Designing a minibinder against a bacterial heme oxygenase

A phenylalanine on a long loop is the landmark of this site on the staphylobilin-producing heme oxygenase of a Planctomycetota bacterium. The same loop carries two arginines, and neighboring helices and strands complete the surface.

Target sequence: MFIVMNRFQVTPGREQDFMDAFMGRARAIDSVPGFLGLDMLKPQGAGAFISLTRWASEEDFVAWTKSDAFKQGHARRHPGMFQGPPVLEQYQVFDSTFEKGD

Starting binder, 94 residues: MSTARLFIERRDGDEIDPVDREVPVTSEEDLLASATVMAANFNAWLGEPIIYTFEEIERDGNVIRYRVTPEKYDESGTELVPVDQRARLIVTLQ

In silico complex, binder last:
Amino acid sequence: MFIVMNRFQVTPGREQDFMDAFMGRARAIDSVPGFLGLDMLKPQGAGAFISLTRWASEEDFVAWTKSDAFKQGHARRHPGMFQGPPVLEQYQVFDSTFEKGD
Amino acid sequence: MSTARLFIERRDGDEIDPVDREVPVTSEEDLLASATVMAANFNAWLGEPIIYTFEEIERDGNVIRYRVTPEKYDESGTELVPVDQRARLIVTLQ
Repeated sequence: MFIVMNRFQVTPGREQDFMDAFMGRARAIDSVPGFLGLDMLKPQGAGAFISLTRWASEEDFVAWTKSDAFKQGHARRHPGMFQGPPVLEQYQVFDSTFEKGD
Repeated sequence: MSTARLFIERRDGDEIDPVDREVPVTSEEDLLASATVMAANFNAWLGEPIIYTFEEIERDGNVIRYRVTPEKYDESGTELVPVDQRARLIVTLQ
């Protein structure tokens, strides 16, 4: 299992706008091969919002970045939403209690 | 350490490398995928719905140069059209 996190530095006062924009998304990723799920994380205190995506393999994530689903998911404008570019992190899962992550 | 450096020319003349990370040396495709997401992140920050594709144009040892094609969907959401933006991607495999 391969995990990708994107950390969003949401502009103070735009948090609800970010959540609304995300919840209204086209959801093209939901049908992508090897996509296992997405969690959108709201910080409990200070910190970034995080999209956490789970993939069956790194190859499935790579294929998604080349797909029309990726292009459609990133076609929207959100001027002033972020204080800087979101930060990408990638992880190989070395141990998991989730059956699909084995 | 393998790196991907994406250079995007902005209206203000700024060049920015939004990808500077170590990746496993075994996956050029993962470097390109990472560059793709980081380019999307850069444009999400600036509020520009620009999508990038990469085409290898030169390979000199472990240094690979890519043509970067910036596009966006038209107002109908059905057709990708060119964007007037200069960008380049340089990958160094290690």

The binder lays its helix across target F61, F70 and L88, reaching the loop phenylalanine, F82. All structures and effects on binding described here come from computation, not experiment. Each variant is made from the best design so far, called the baseline, and its swaps carry forward only if it improves on that design.

The first swap is A44->G, at a binder helix alanine that rests against target F82. The predicted verdict is a large loss. No reliable binding arrangement emerges. Glycine removes the contacting methyl group and tends to loosen helices, and either effect could be responsible.

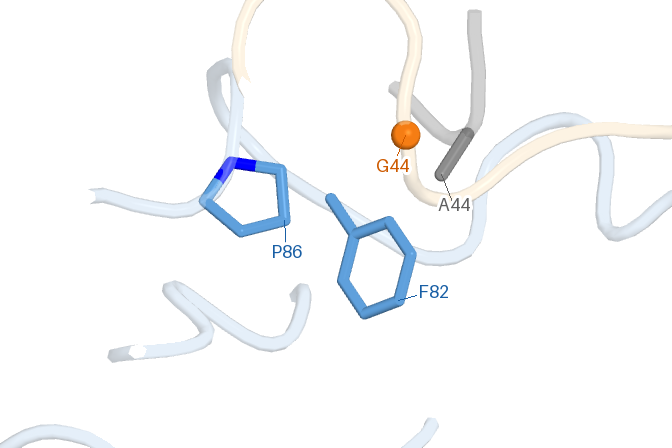
A44->G laid onto the earlier pose near target F82 and P86, with the old side chain gray, the new orange and target residues blue. In every panel, a dashed line is a polar contact in that particular model; the discussion ignores those that don't recur across predictions.

Next door on the helix, W45->L replaces a tryptophan lying along target F82, Q83, G84 and P85. This variant is flagged as probably far looser than the baseline. It cannot be placed with confidence, which suggests that leucine is a poor substitute for a broad, flat ring against this loop.

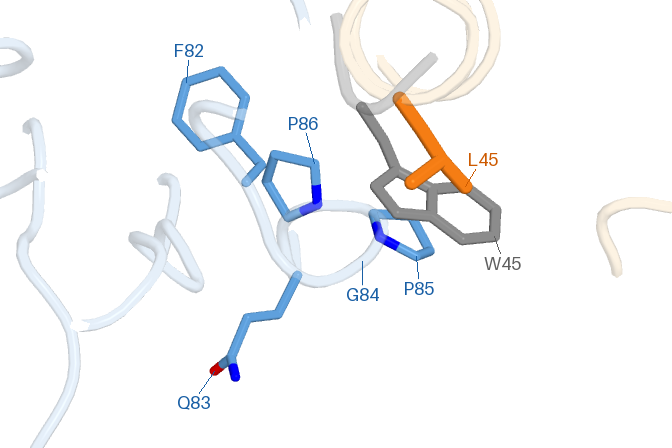
W45->L beside target residues F82 through P86.

G47->M changes a binder loop glycine that grazes target R77, H78 and P79. Assuming the binder acquires it, the complex is expected to be much less stable. Its geometry becomes uncertain. Methionine may lack room, or the turn may need a backbone shape that glycine adopts more easily.

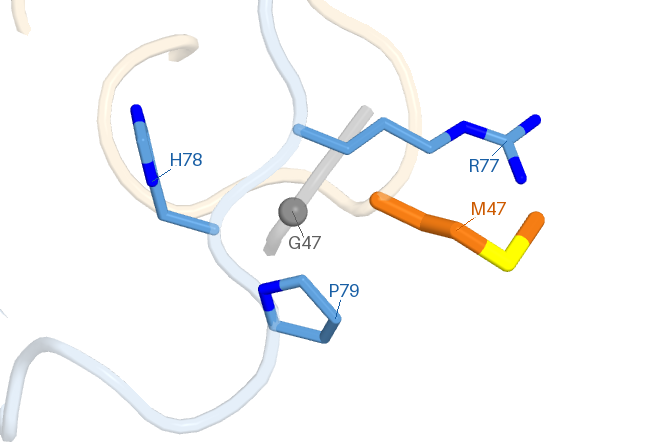
G47->M laid onto the earlier pose near target R77, H78 and P79.

L80->E puts an acid on a binder strand where leucine just brushes target K71. The computed effect is unfavorable for binding. The glutamate finds no lasting partner, although binder E71 gains a salt bridge to target K71. An exposed ion pair may be worth little, but the contacts do not explain the loss.

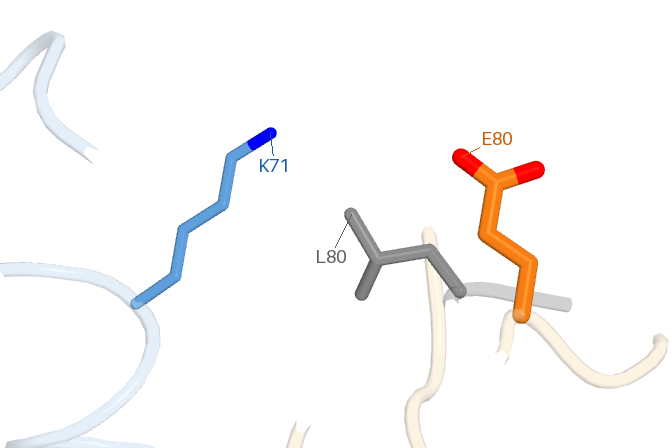
L80->E near target K71.

A44->T enlarges the binder alanine facing target F82. What this produces, in the prediction, is much weaker binding. No dependable complex is found. Threonine branches right beside the backbone, which probably suits neither the helix nor its close approach to the target.

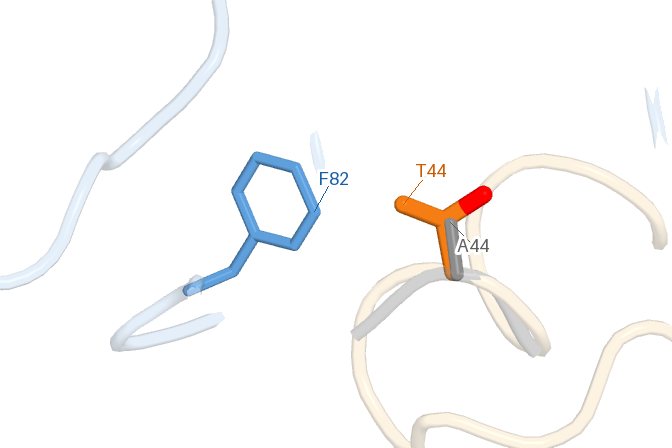
A44->T beside target F82.

Earlier in the binder helix, A33->F replaces an alanine tucked against target V62 and T65. For this swap, predicted binding is far lower. The binder has no well-defined placement, plausibly because a phenyl ring cannot fit where the two helices meet so closely.

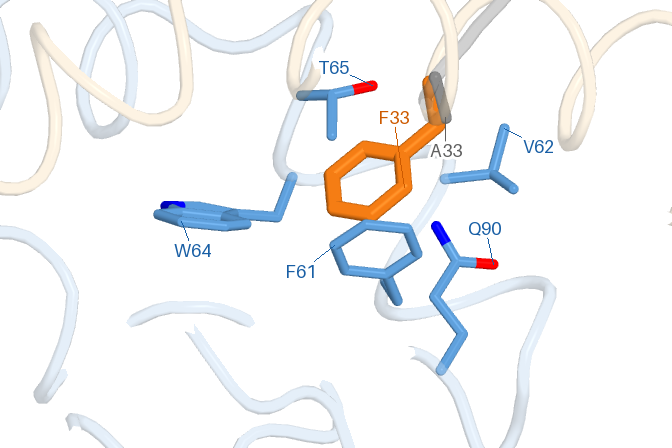
A33->F laid onto the earlier pose among target F61, V62, W64, T65 and Q90.

P49->W changes a binder loop proline that touches target A75 and R77. The computed verdict is a gain, and this variant becomes the baseline. Tryptophan keeps both partners and adds target R76, so wider coverage of the loop may be the benefit. Elsewhere, binder F42 meets target P85, while binder A40 eases away from target F70.

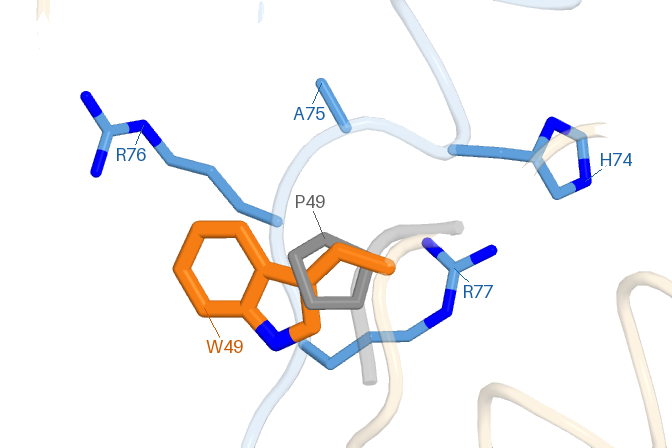
P49->W beside target H74, A75, R76 and R77.

S34->R, F42->I and E48->L arrive together. On the binder helix, S34 hydrogen-bonds to target Q90 and F42 leans on target P85, while loop residue E48 skims target R77. The trio is flagged as probably much looser than the baseline. Arginine keeps the hydrogen bond, but isoleucine and leucine make only glancing contact. Binder D30 and M38 also lose their packing against target E58 and L88, respectively. Poorer packing may explain the result, though no single swap can be blamed.

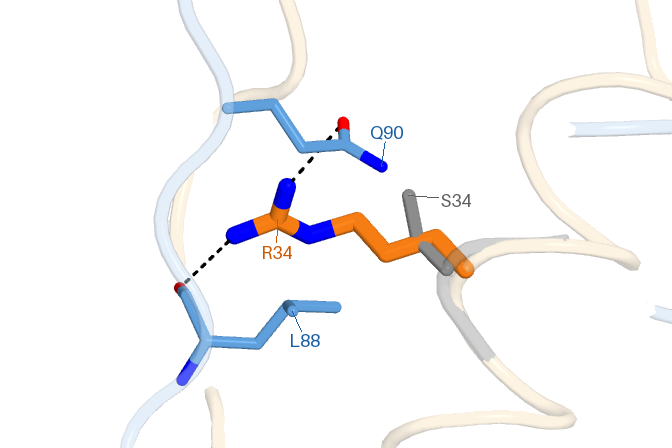
S34->R near target L88 and Q90.

A44->V replaces the helix alanine, which in this baseline touches target R77 and F82. If the binder takes it on, the modelled complex is far less stable. Valine reaches target F8, F82 and P86, binder R21 and E29 gain contacts, and binder Y73 leaves target K71. Like threonine, valine is branched, and it may push the binder into a poorer fit despite touching more residues.

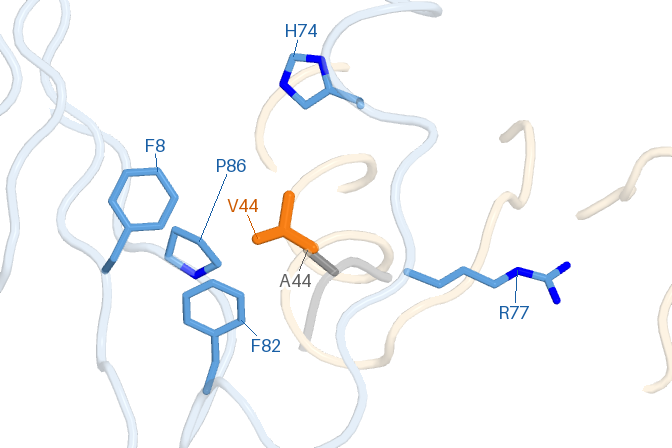
A44->V among target F8, H74, R77, F82 and P86.

A33->I, S34->N and A40->V all alter the binder helix. The old residues respectively touch target V62 and T65, hydrogen-bond to Q90, and lightly meet F70 and H74. The predicted effect is strongly unfavorable. No trustworthy arrangement remains. Two branched side chains in place of alanines could crowd this face, but the three effects cannot be separated.

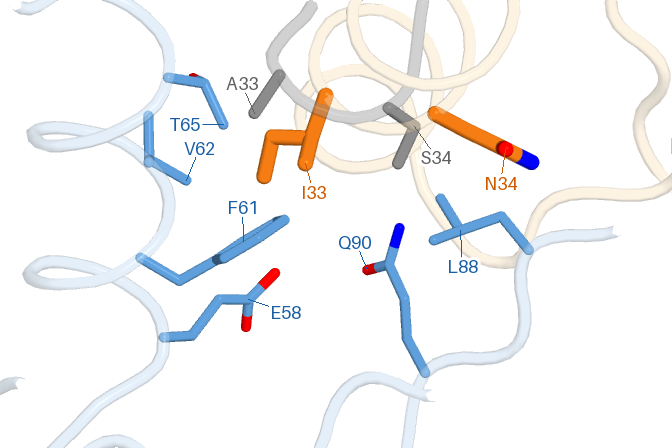
A33->I and S34->N near target E58, F61, V62, T65, L88 and Q90.

Another variant combines P18->R, R21->Q and D30->L. Binder strand residues P18 and R21 have no consistent target contact, while helix residue D30 presses against the similarly charged target E58. What these swaps produce is much tighter predicted binding, and all three join the baseline.

Binder L30 now nestles against target E58, F61 and V62, and binder Q21 lies against target L88 and hydrogen-bonds to its backbone. Binder R18 remains unengaged. Binder V19, P24 and W49 gain contacts, though N41 loses its bond to the backbone of target P86. Trading charge repulsion for nonpolar packing is a likely contributor, as is the new hydrogen bond, but neither is tested alone.

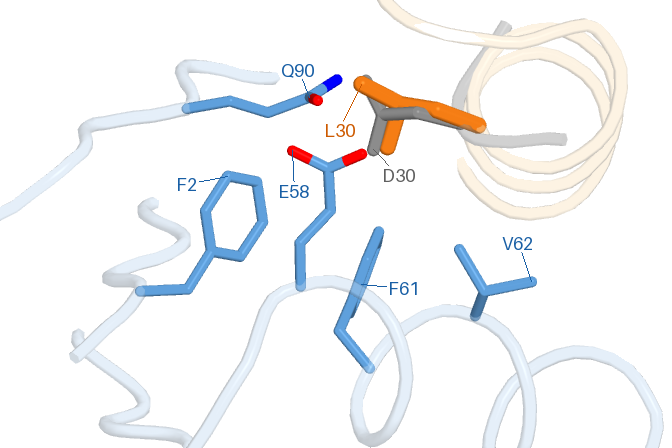
D30->L among target F2, E58, F61, V62 and Q90.

Y73->E replaces a binder strand tyrosine resting on target K71, Q72 and H74. For this swap, computed binding is lower. Glutamate makes no sustained contact, even with a lysine in that patch, and contacts shuffle elsewhere. Losing the ring's packing surface is the simplest explanation.

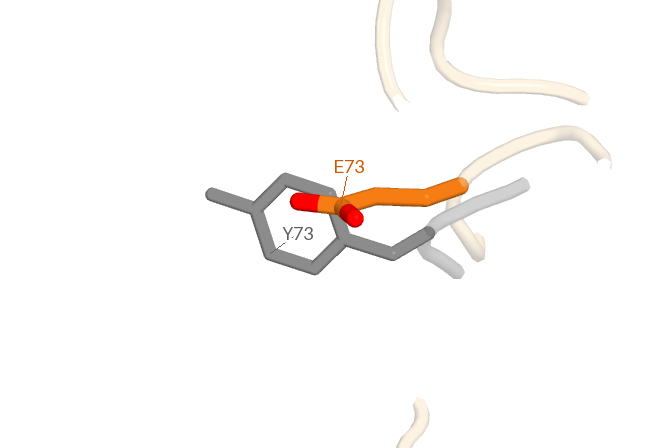
Y73->E with the old binder laid onto the new pose and no target residue near enough to draw.

A44->S adds a hydroxyl to the helix alanine, now only lightly touching target F82. The predicted verdict is neutral, so alanine stays. Serine makes the same faint contact. Alongside glycine, threonine and valine, this suggests a need for a small, unbranched side chain, although those were tried on earlier baselines.

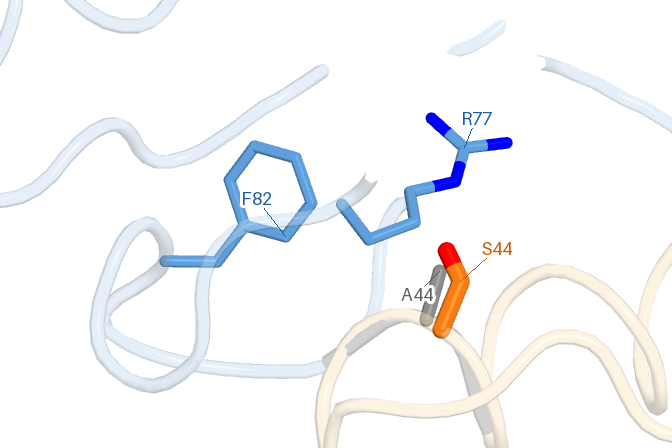
A44->S near target R77 and F82.

Y73->H puts a smaller ring where the binder's tyrosine meets target K71, Q72 and H74. It is flagged as probably indistinguishable from the baseline and is not kept. Histidine touches target Q72 and hydrogen-bonds to the backbone of K71, apparently preserving a foothold that glutamate gives up.

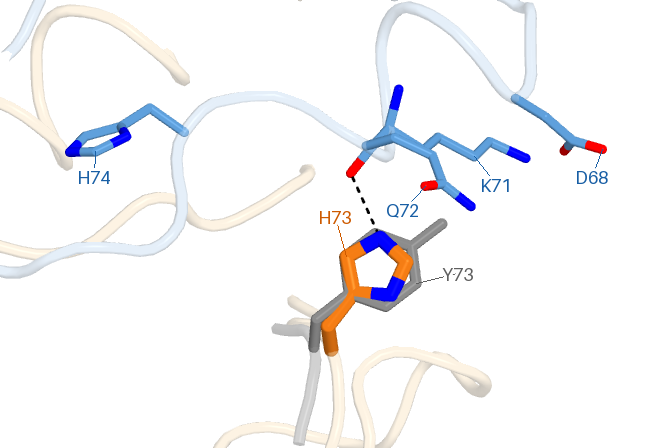
Y73->H beside target D68, K71, Q72 and H74.

W49->D revisits the binder loop, where tryptophan has by now shifted onto target F70 and H74. Assuming the binder acquires aspartate, the complex is predicted to be more stable, and the swap enters the baseline. Binder D49 lies against target A75, R76 and R77. Binder A40 settles onto target F70 and H74, and binder N41 recovers its bond to target P86. An acid plausibly suits the two arginines, though no salt bridge from it appears, and shedding bulk may let the helix seat better.

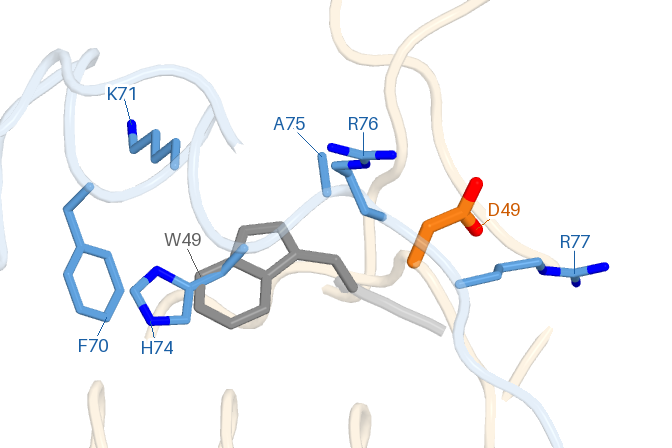
W49->D among target F70, K71 and H74 through R77.

W45->Y exchanges the binder ring covering target F82, G84 and P85. The modelled effect on binding is neutral, and tryptophan stays. Tyrosine holds all three contacts and adds target Q83, suggesting that either flat aromatic side chain can serve.

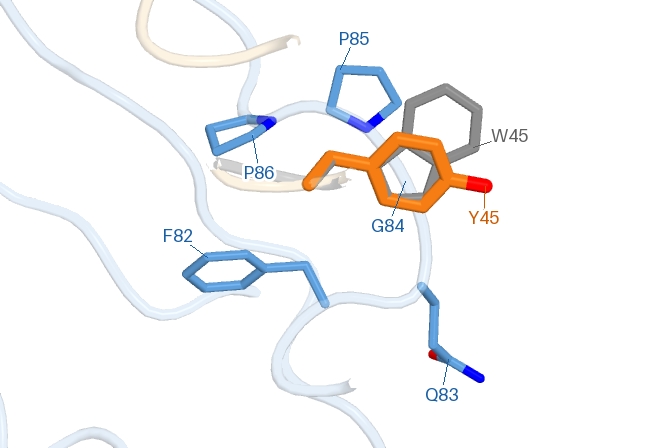
W45->Y along target residues F82 through P86.

W45->E instead presents an acid to the tryptophan's partners, target F82, G84 and P85. What it produces is weaker predicted binding. Glutamate retains the latter two but loses F82, consistent with a ring being the better partner for that phenylalanine.

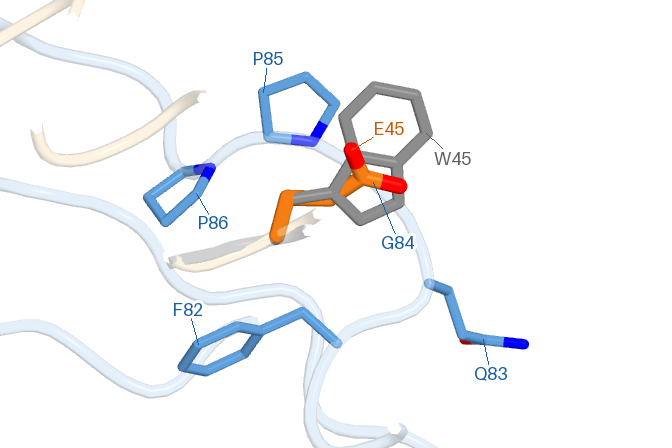
W45->E along target residues F82 through P86.

P24->T, S34->T and W45->Y come as a set. Binder strand residue P24 touches target Q90, binder S34 hydrogen-bonds to it, and binder W45 covers target F82, G84 and P85. For this set, expected binding is lower. Binder T34 keeps the bond and Y45 the loop contacts, but T24 hardly reaches its partner. Binder D49 loses target R76 and R77, while binder A44 picks up the latter. Since tyrosine alone is neutral, the cost probably involves one or both threonines.

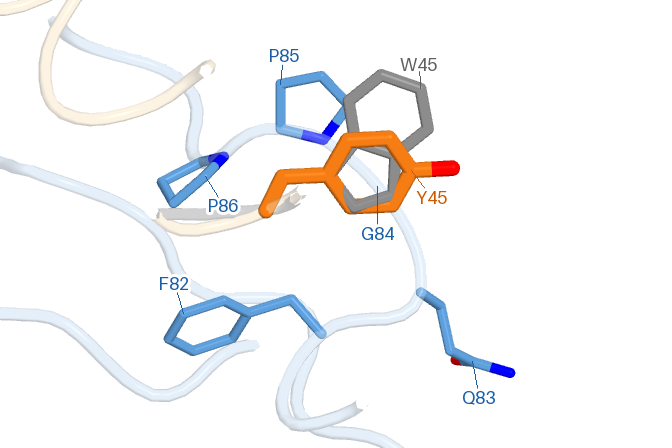
W45->Y in the combined variant, beside target F82 through P86.

S34->L, M38->Y and N41->R rework the middle of the binder helix. The serine bonds to target Q90, the methionine grazes target L88, and the asparagine bonds to target N6 and the backbone of P86. The computed verdict is a large loss. Binder L34 touches target F61 and Q90, binder Y38 bonds to the backbone of target L88, and binder R41 bonds to target H74. However, the original hydrogen bonds vanish, as does the one from binder Q21. Together, the bulkier residues seem to displace a well-matched polar network.

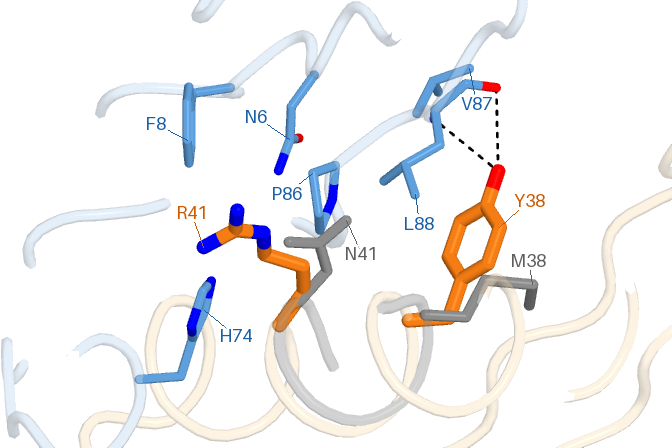
N41->R and M38->Y among target N6, F8, H74, P86, V87 and L88.

The best design overall carries P18->R, R21->Q, D30->L and P49->D. It is predicted to bind far better than the start, and its interface is modelled with confidence.

Final sequence: MSTARLFIERRDGDEIDRVDQEVPVTSEELLLASATVMAANFNAWLGEDIIYTFEEIERDGNVIRYRVTPEKYDESGTELVPVDQRARLIVTLQ

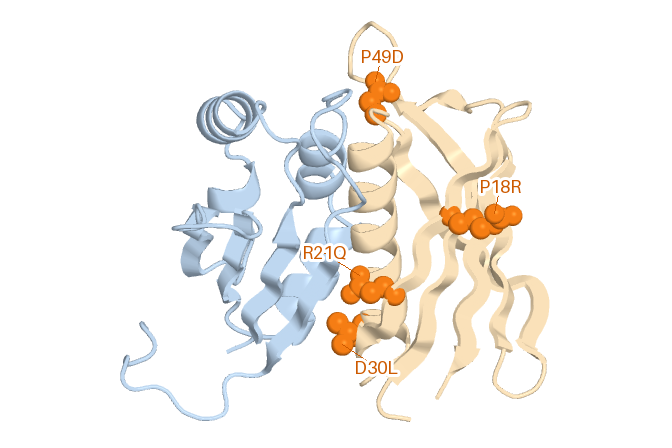
The final complex, with the target pale blue, the binder pale orange and side chains that differ from the start as orange spheres.

Against this target, the predictions favor a closely seated helix, with binder T36, V37 and A40 meeting target F70. They favor small residues where the fit is close: alanine at binder position 33, alanine or serine at 44, and glycine at loop position 47. Binder position 45 does best with tryptophan or tyrosine against target F82 through P85, and position 73 with tyrosine or histidine beside target K71 and Q72.

Around that core, the favored design matches the local chemistry. Binder L30 sits beside acidic target E58, while binder E48 and D49 face the arginine-bearing loop, with E48 forming a salt bridge to target R77. Binder Q21, S34 and N41 supply hydrogen bonds to the target's strands and adjoining backbone, although the support for these and for L30 comes from combined swaps. The predictions discourage bulk at binder positions 33 and 47, glycine or branching at 44, removing the rings at 45 and 73, and trading the helix's short hydrogen-bonding residues for large ones.